Target, a HEPN domain-containing protein from Candidatus Nomurabacteria: MSNQELIKFWFNSSKKDWEVVAVLMRSKSYMHALFFSHLSLEKYLKGMIVSNGGESPISHDLLLLAKRAKINLTDEHAKLLYEVNAFNIKARYDDYKNSFYKKATSEFTKKYISKINKFIIWLKKQ

Starting nanobody (VHH), numbered sequentially along the chain: QVQLVESGGGLVQPGRSLRLSCAASGYIFDVFVMAWYRQAPGKQRELVASIDGDGDTEYADSVKGRFTISRDNGKNTVYLQMNSLKPEDTAVYYCNVGLPDYWGQGTQVTVSS

The two are predicted to dock like this:
Amino acid sequence: MSNQELIKFWFNSSKKDWEVVAVLMRSKSYMHALFFSHLSLEKYLKGMIVSNGGESPISHDLLLLAKRAKINLTDEHAKLLYEVNAFNIKARYDDYKNSFYKKATSEFTKKYISKINKFIIWLKKQ
Amino acid sequence: QVQLVESGGGLVQPGRSLRLSCAASGYIFDVFVMAWYRQAPGKQRELVASIDGDGDTEYADSVKGRFTISRDNGKNTVYLQMNSLKPEDTAVYYCNVGLPDYWGQGTQVTVSS
Repeated sequence: MSNQELIKFWFNSSKKDWEVVAVLMRSKSYMHALFFSHLSLEKYLKGMIVSNGGESPISHDLLLLAKRAKINLTDEHAKLLYEVNAFNIKARYDDYKNSFYKKATSEFTKKYISKINKFIIWLKKQ
Repeated sequence: QVQLVESGGGLVQPGRSLRLSCAASGYIFDVFVMAWYRQAPGKQRELVASIDGDGDTEYADSVKGRFTISRDNGKNTVYLQMNSLKPEDTAVYYCNVGLPDYWGQGTQVTVSS
């Protein structure tokens, strides 16, 4: 796979995951929408790493990926990525999954989907 | 899948106003970042204005104070109010969802005497 094809792969895969977020939001599957919003952002950052000539690491850690993509995060962005990390990695155990499911209300989920959407638009400007 | 349809473009004299509309499909329109871009002949497409799910806005320096982006989530519609239009505002204007990066077909705005 050429470098340009690899770059397109990551960005297209990110796009596909965000399309899943939209479907899950319509069906009110909020916990899963948050999970896929993390996946979409992870893949977008991996696309940026490859675009910079780097190798994409095997990682779900958004802060690590942002560092590898050489992004100068604001404090607010770094806090967002720290919080969003939990949507993929922190579904640990029955109690934690149940707690996260209850926490993923419509209002909570819309708040984070909006913040992640805005952050990716900010990334496109870098 | 999101579908975007722009309207409201046209030919106007300098100093006049236009209001562009973008009808967006989809239940969750209110959480997506929506934007207006423009592309003049022979130039790159540039961001004009954006609005996020919280209603926070951002503008290109060239349009600040003259253009206003707004959204009506009940109608799934994003607007661009363009006041004090100048010949350099002449372009095709595109509605955009920032992610998953969907684009409308565009509407022509021409500012000419």

All structures and binding effects here are computed, and none has been tested experimentally.

## Trial 1: Y27F+D54A+E58R

Y27F+D54A+E58R alters the binder's CDR1 and CDR2 loops. Tyr27 rests against target Arg26, Asp54 grazes target Ser114, and Glu58 forms a salt bridge with target Lys125.

The variant is predicted to associate less readily than the starting design, which remains the baseline. It has no reliable modelled placement. Arg58 may repel target Lys125, but the changes are not tested separately.

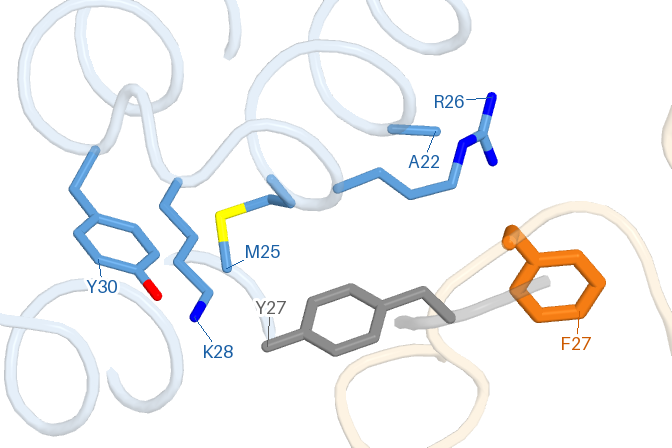
Y27F laid onto the earlier design's pose, with the old side chain gray, the new one orange, and target residues including Ala22 and Arg26 blue. In every panel, a dashed line is a polar contact in that particular model; the text follows the consensus of the predictions, so the two can differ.

## Trial 2: G53L

G53L adds a branched hydrophobic side chain in CDR2, where binder Gly53 lightly contacts target Ser114.

There is reason to expect that G53L makes binding much weaker, and it is dropped. The bound arrangement is uncertain. The loop may lack room for leucine, or may need a backbone shape that glycine adopts more easily.

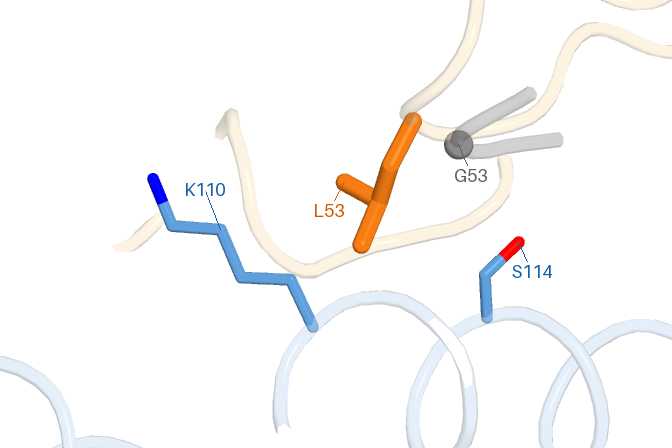
G53L with target Lys110 and Ser114.

## Trial 3: F32Y

F32Y adds a hydroxyl to binder Phe32, a CDR1 ring that sits against target Trp18, Ala22 and Asn117.

The change is predicted to hurt binding, so Phe32 stays. Tyr32 only skims Ala22 and Asn117 and loses Trp18. Binder Leu99 gains a backbone hydrogen bond to target Asn117, while binder Tyr102 stops packing against target Glu19. The polar hydroxyl probably keeps the ring from settling into this largely nonpolar patch.

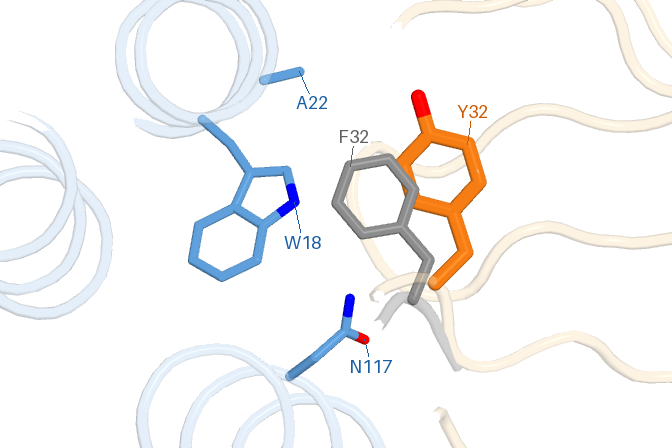
F32Y with target Trp18, Ala22 and Asn117.

## Trial 4: D101L

D101L removes a negative charge from CDR3, where binder Asp101 makes a salt bridge with target Lys124.

Set against the baseline, the variant is a far weaker predicted binder and is discarded. No dependable complex emerges. Leucine cannot pair with lysine's charge, which plausibly accounts for the loss.

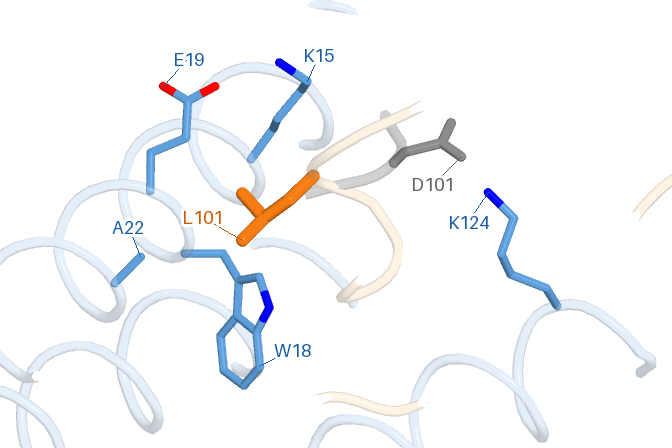
D101L with target residues including Trp18, Glu19 and Lys124.

## Trial 5: I28L+D52Y+G53S

I28L+D52Y+G53S spans CDR1 and CDR2. In the binder, Ile28 leans on target Arg26, Asp52 packs and forms a salt bridge with target Lys118, and Gly53 brushes target Ser114.

In the prediction, the combination seems to hurt binding, and the baseline stands. Its new contacts are unresolved. Losing Gly53 is a possible cause, given G53L, but either other change could contribute.

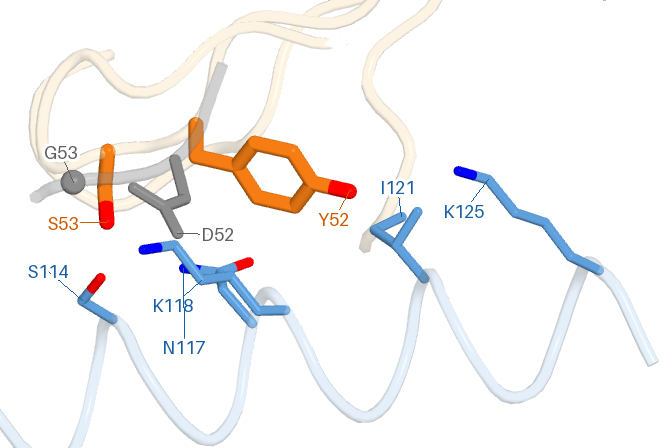
D52Y+G53S with target residues including Ser114, Lys118 and Ile121.

## Trial 6: D54T

D54T swaps a CDR2 acid for a small, neutral, polar residue. Binder Asp54 makes only marginal contact with target Ser114.

The variant is predicted to associate more readily and becomes the baseline. Thr54 is just as loosely in touch with Ser114, but backbone hydrogen bonds appear from binder Gly26 to target Arg26 and from binder Leu99 to target Asn117. Local contacts do not explain the gain; the binder may sit a little differently overall.

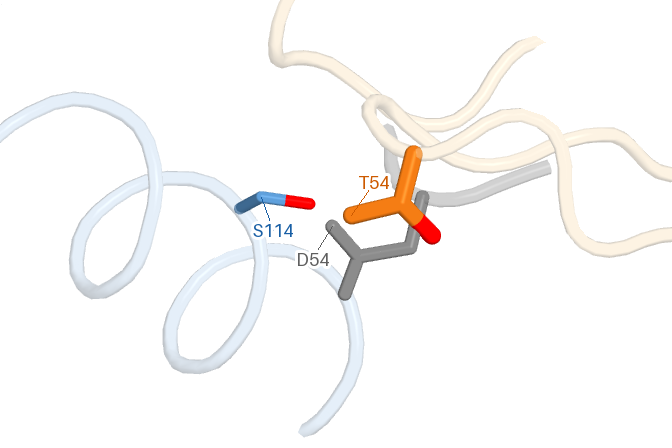
D54T with target Ser114.

## Trial 7: V33R

V33R puts a long, positive side chain in CDR1. Binder Val33 lies against target Lys118 and Ile121 and has a backbone hydrogen bond with target Asn117.

V33R is expected to make binding much weaker, and the baseline keeps valine. The variant cannot be placed with confidence. With the present CDR2 neighbours, arginine's bulk and charge may be hard to accommodate beside target Lys118.

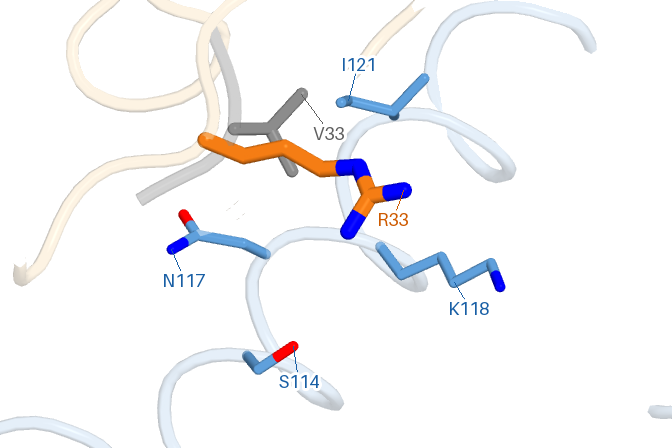
V33R with target Ser114, Asn117, Lys118 and Ile121.

## Trial 8: D56E

D56E lengthens a CDR2 acid by one carbon. In the current baseline, binder Asp56 only just reaches target Lys118.

The change is roughly neutral for predicted binding, so the baseline is unchanged. Glu56 forms a salt bridge with that lysine, presumably through its longer reach. The cost of shedding water and ordering a flexible side chain may offset the attraction.

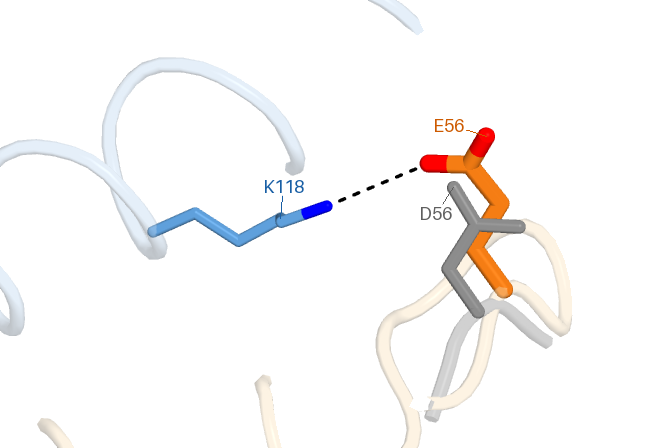
D56E with target Lys118.

## Trial 9: D30T+V31L+G98R

D30T+V31L+G98R alters CDR1 and CDR3. Binder Asp30 forms a salt bridge with target Lys110, Val31 nestles against target Lys110 and Ile113, and Gly98 has a backbone hydrogen bond with target Lys124.

Compared with the baseline, the variant is computed to bind far more weakly and is set aside. Its position on the target is uncertain. A lost charge pair, a different shape at position 31 or an arginine near target Lys124 could each be responsible.

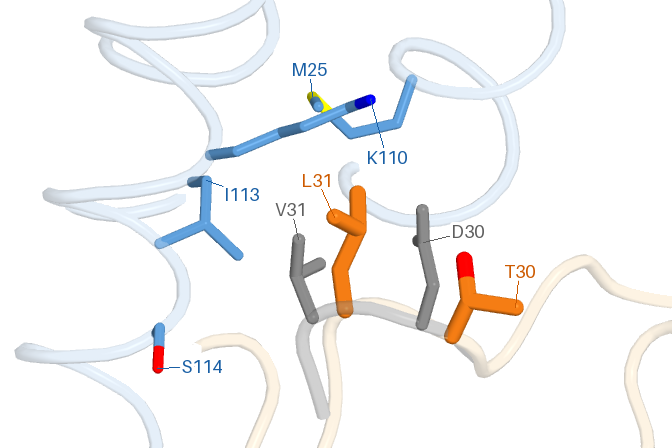
V31L+D30T with target Met25, Lys110, Ile113 and Ser114.

## Trial 10: I28L+V33G+G98A

I28L+V33G+G98A reshapes one binder side chain, removes another and adds a methyl group. Ile28 has no consistent target contact in this baseline. Val33 engages target Asn117, Lys118 and Ile121, and Gly98 has its backbone bond with target Lys124.

The modelling suggests that this set hurts binding badly, and it is not kept. There is no trustworthy bound structure. Stripping away valine's packing or crowding CDR3 are plausible but unseparated causes.

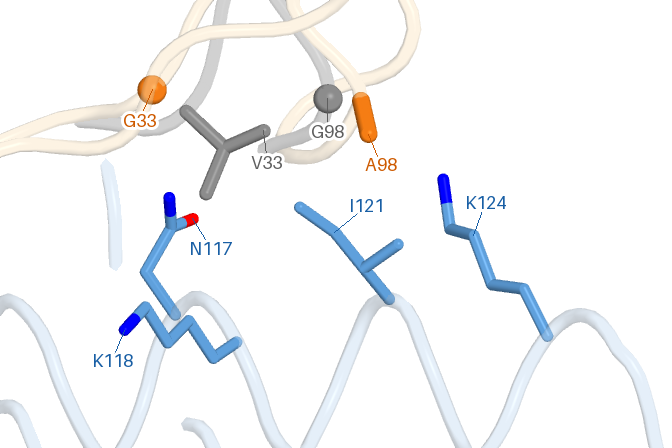
G98A+V33G with target Asn117, Lys118, Ile121 and Lys124.

## Trial 11: V31L+F32Y+Y102G

V31L+F32Y+Y102G enlarges two CDR1 residues and deletes a CDR3 ring. Binder Val31 contacts target Lys110 and Ile113, and Phe32 contacts target Trp18, Ala22 and Asn117. Binder Tyr102 packs and hydrogen-bonds with target Glu19.

The variant is predicted to associate far less readily than the baseline and is dropped. Its contacts cannot be assigned reliably. F32Y is already unfavorable alone, and the other changes may compound it.

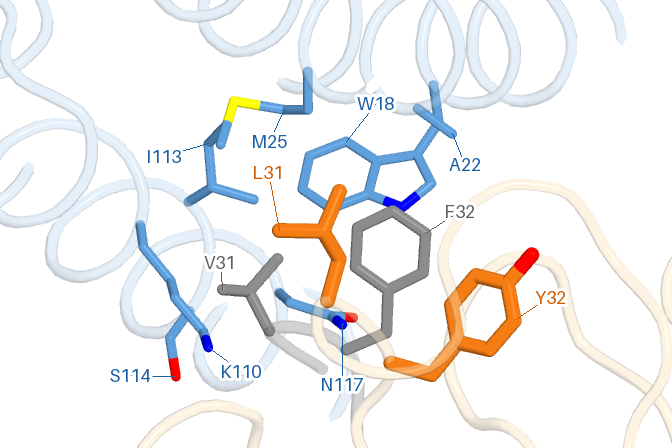
V31L+F32Y with target residues including Trp18, Ala22, Lys110 and Ile113.

## Trial 12: F32P+G53L+L99M

F32P+G53L+L99M involves all three binder loops. Phe32 occupies the patch by target Trp18, and Gly53 grazes target Ser114. Leu99 packs against target Trp18 and Ile120, with backbone hydrogen bonds to target Trp18 and Asn117.

There is reason to expect much weaker binding, so the baseline holds. No clear binding mode is found. G53L alone is very unfavorable, and proline removes an aromatic ring while restricting the backbone, so little can be inferred about L99M.

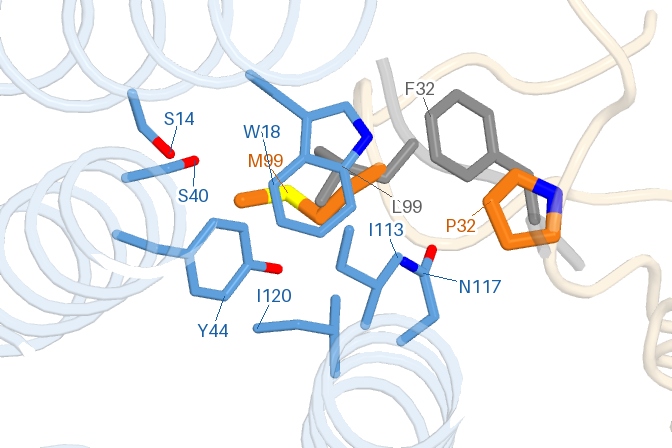
L99M+F32P with target residues including Trp18, Asn117 and Ile120.

## Trial 13: Y27W

Y27W enlarges an aromatic side chain in CDR1. In this baseline, binder Tyr27 rests on target Ala22.

The change is predicted to hurt binding and is not carried forward. Trp27 reaches target Glu19 as well as Ala22. Target Asn117 gains packing from binder Val33, but loses its contact with binder Phe32 and its backbone hydrogen bonds with binder Val33 and Leu99. The larger ring may shift the binder, gaining local contact at the expense of central bonds.

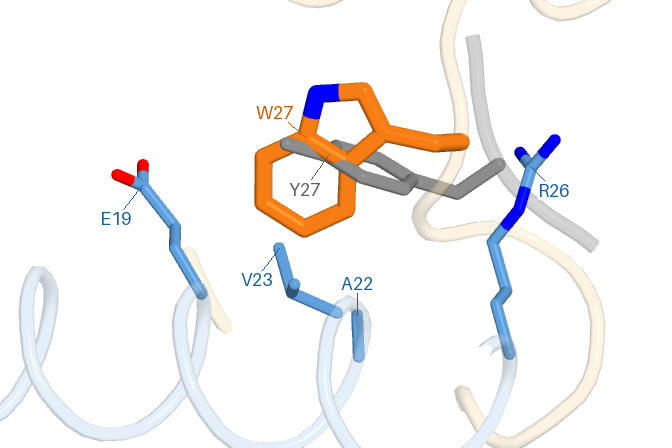
Y27W with target Glu19, Ala22, Val23 and Arg26.

## Trial 14: V33R+D52Y+D56E

V33R+D52Y+D56E changes the binder residues around target Lys118. Val33 packs against it and target Ile121, with a backbone bond to target Asn117. Asp52 packs and pairs charges with the lysine, while Asp56 scarcely reaches it.

Set against the baseline, the variant is a stronger predicted binder, and all three changes join D54T. Arg33 keeps the Asn117 bond and Ile121 contact but leaves Lys118. Tyr52 lies against Lys118 and Ile121, and Glu56 packs and forms a salt bridge with Lys118. Binder Thr54 settles against target Ser114 and Lys115. Binder Pro100 loses target Lys15, and binder Tyr102 loses its hydrogen bond to target Glu19.

The changes appear to depend on each other, since V33R alone is very unfavorable and D56E alone is neutral. Tyrosine may cover the lysine's hydrocarbon stem while glutamate takes over pairing with its charge.

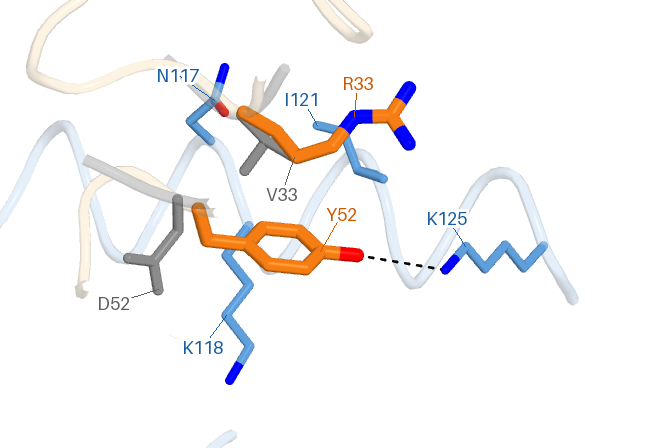
V33R+D52Y with target Asn117, Lys118, Ile121 and Lys125.

## Trial 15: Y52D

Y52D restores the original CDR2 acid where binder Tyr52 covers target Lys118 and Ile121.

By the computed estimate, the reversal seems to hurt binding greatly, so Tyr52 stays. Asp52 regains the Lys118 salt bridge but lacks the ring's packing. Binder Phe32 loses target Asn117, and binder Thr54 loses target Ser114 and Lys115, although binder Tyr27 and Tyr102 gain contacts around target Glu19. This isolates position 52: alongside Arg33 and Glu56, aromatic packing appears more valuable than another charge pair.

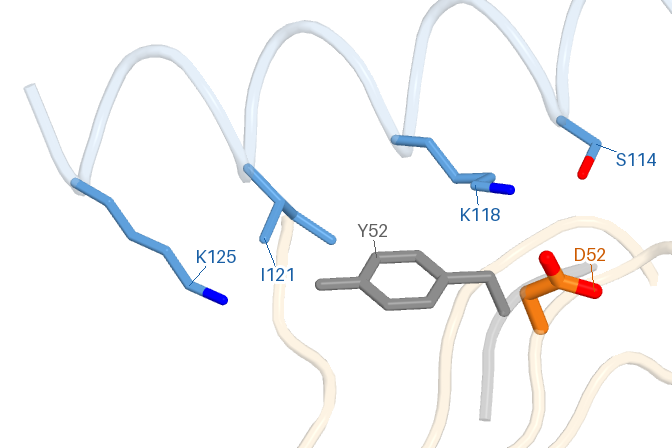
Y52D with target Ser114, Lys118, Ile121 and Lys125.

## Trial 16: V31W

V31W introduces a large indole ring in CDR1, where binder Val31 now fits against target Lys110, Ile113 and Ser114.

The variant is predicted to associate far less readily than the baseline and is discarded. Its placement is unreliable. Tryptophan is probably too bulky for a position so close to the target helix.

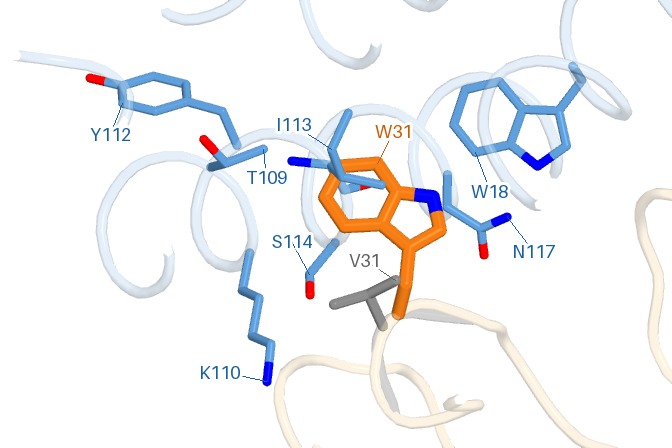
V31W laid onto the earlier design's pose, with target residues including Lys110, Ile113 and Ser114.

## Trial 17: V31I+T54D+E56D

V31I+T54D+E56D slightly enlarges binder Val31, which contacts target Lys110, Ile113 and Ser114, and restores two CDR2 aspartates. Thr54 lies against target Ser114 and Lys115, and Glu56 packs and pairs with target Lys118.

Binding is expected to be neither clearly stronger nor weaker, and the baseline remains. Ile31 keeps valine's contacts and adds target Met25. Asp54 makes a backbone hydrogen bond with Ser114, and both aspartates form salt bridges with Lys118. These gains may balance the lost CDR2 packing, though individual effects are unknown.

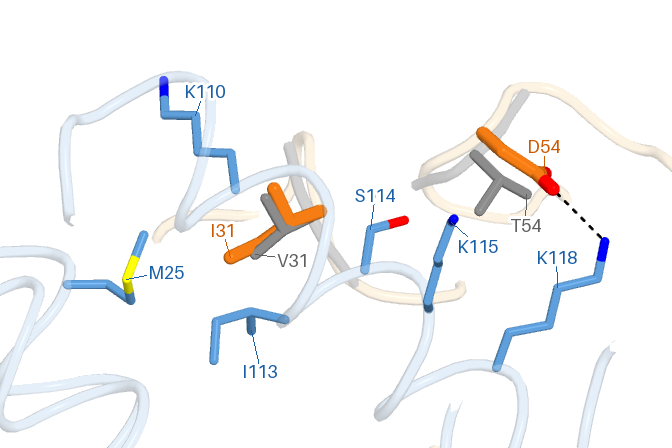
V31I+T54D with target residues including Met25, Ile113, Ser114 and Lys118.

## Trial 18: I28D

I28D replaces a hydrophobic CDR1 residue with an acid. In this baseline, binder Ile28 leans against target Arg26.

The variant is a far stronger predicted binder and becomes the baseline. Asp28 itself only grazes Arg26. Binder Tyr27 gains packing against target Val23, and both it and binder Tyr102 gain hydrogen bonds to target Glu19. Longer-range attraction to the arginine and a better-seated loop may contribute, since aspartate's direct contact does not explain so large a gain.

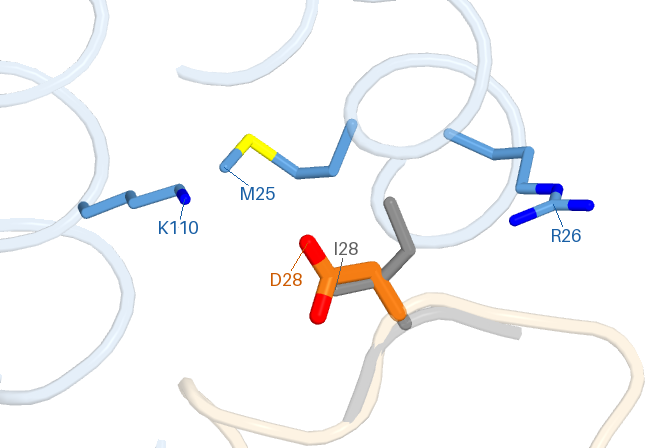
I28D with target Met25, Arg26 and Lys110.

## The resulting design

The best design overall carries I28D+V33R+D52Y+D54T+D56E. It is predicted to bind far better than the starting nanobody, with a confidently modelled interface.

Final sequence: QVQLVESGGGLVQPGRSLRLSCAASGYDFDVFRMAWYRQAPGKQRELVASIYGTGETEYADSVKGRFTISRDNGKNTVYLQMNSLKPEDTAVYYCNVGLPDYWGQGTQVTVSS

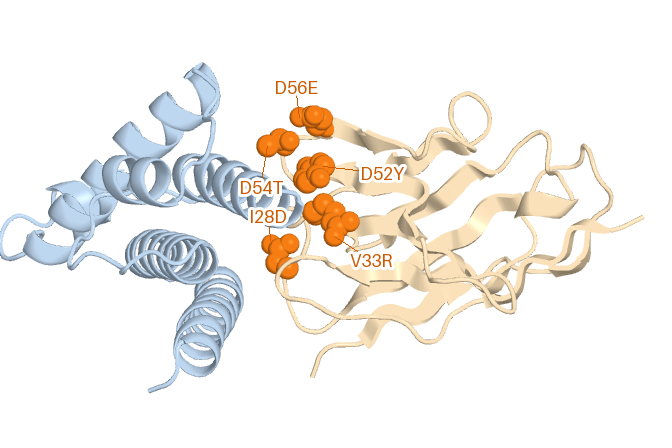
The whole final complex, with the target pale blue, the binder pale orange, and side chains that differ from the start as orange spheres.

## What the predictions favor

The predictions favor a hydrophobic centre fitted to the target's helices. Binder Phe32, Leu99 and Pro100 gather around target Trp18, while binder positions 33 and 99 make backbone hydrogen bonds with target Asn117. Binder position 31 suits a compact, branched residue against target Ile113: valine, or possibly isoleucine. At target Lys118 and Ile121, the favored arrangement is binder Tyr52 together with Arg33 and Glu56.

Around this centre, the models favor acids facing basic residues: binder Asp30 with target Lys110, Glu58 with target Lys125, and Asp28 near target Arg26. Binder Tyr27 and Tyr102 supply hydrogen bonds to target Glu19, and Thr54 suits the surface by target Ser114. Binder Gly53 and Asp101 are worth retaining because leucine at either is strongly disfavored, although neither is a main contact in the final model.

The predictions also argue against tryptophan at binder positions 27 or 31, a hydroxyl on Phe32, and Arg33 combined with Asp52. An added salt bridge or larger ring does not by itself improve predicted binding, especially if the bonds around target Asn117 are lost.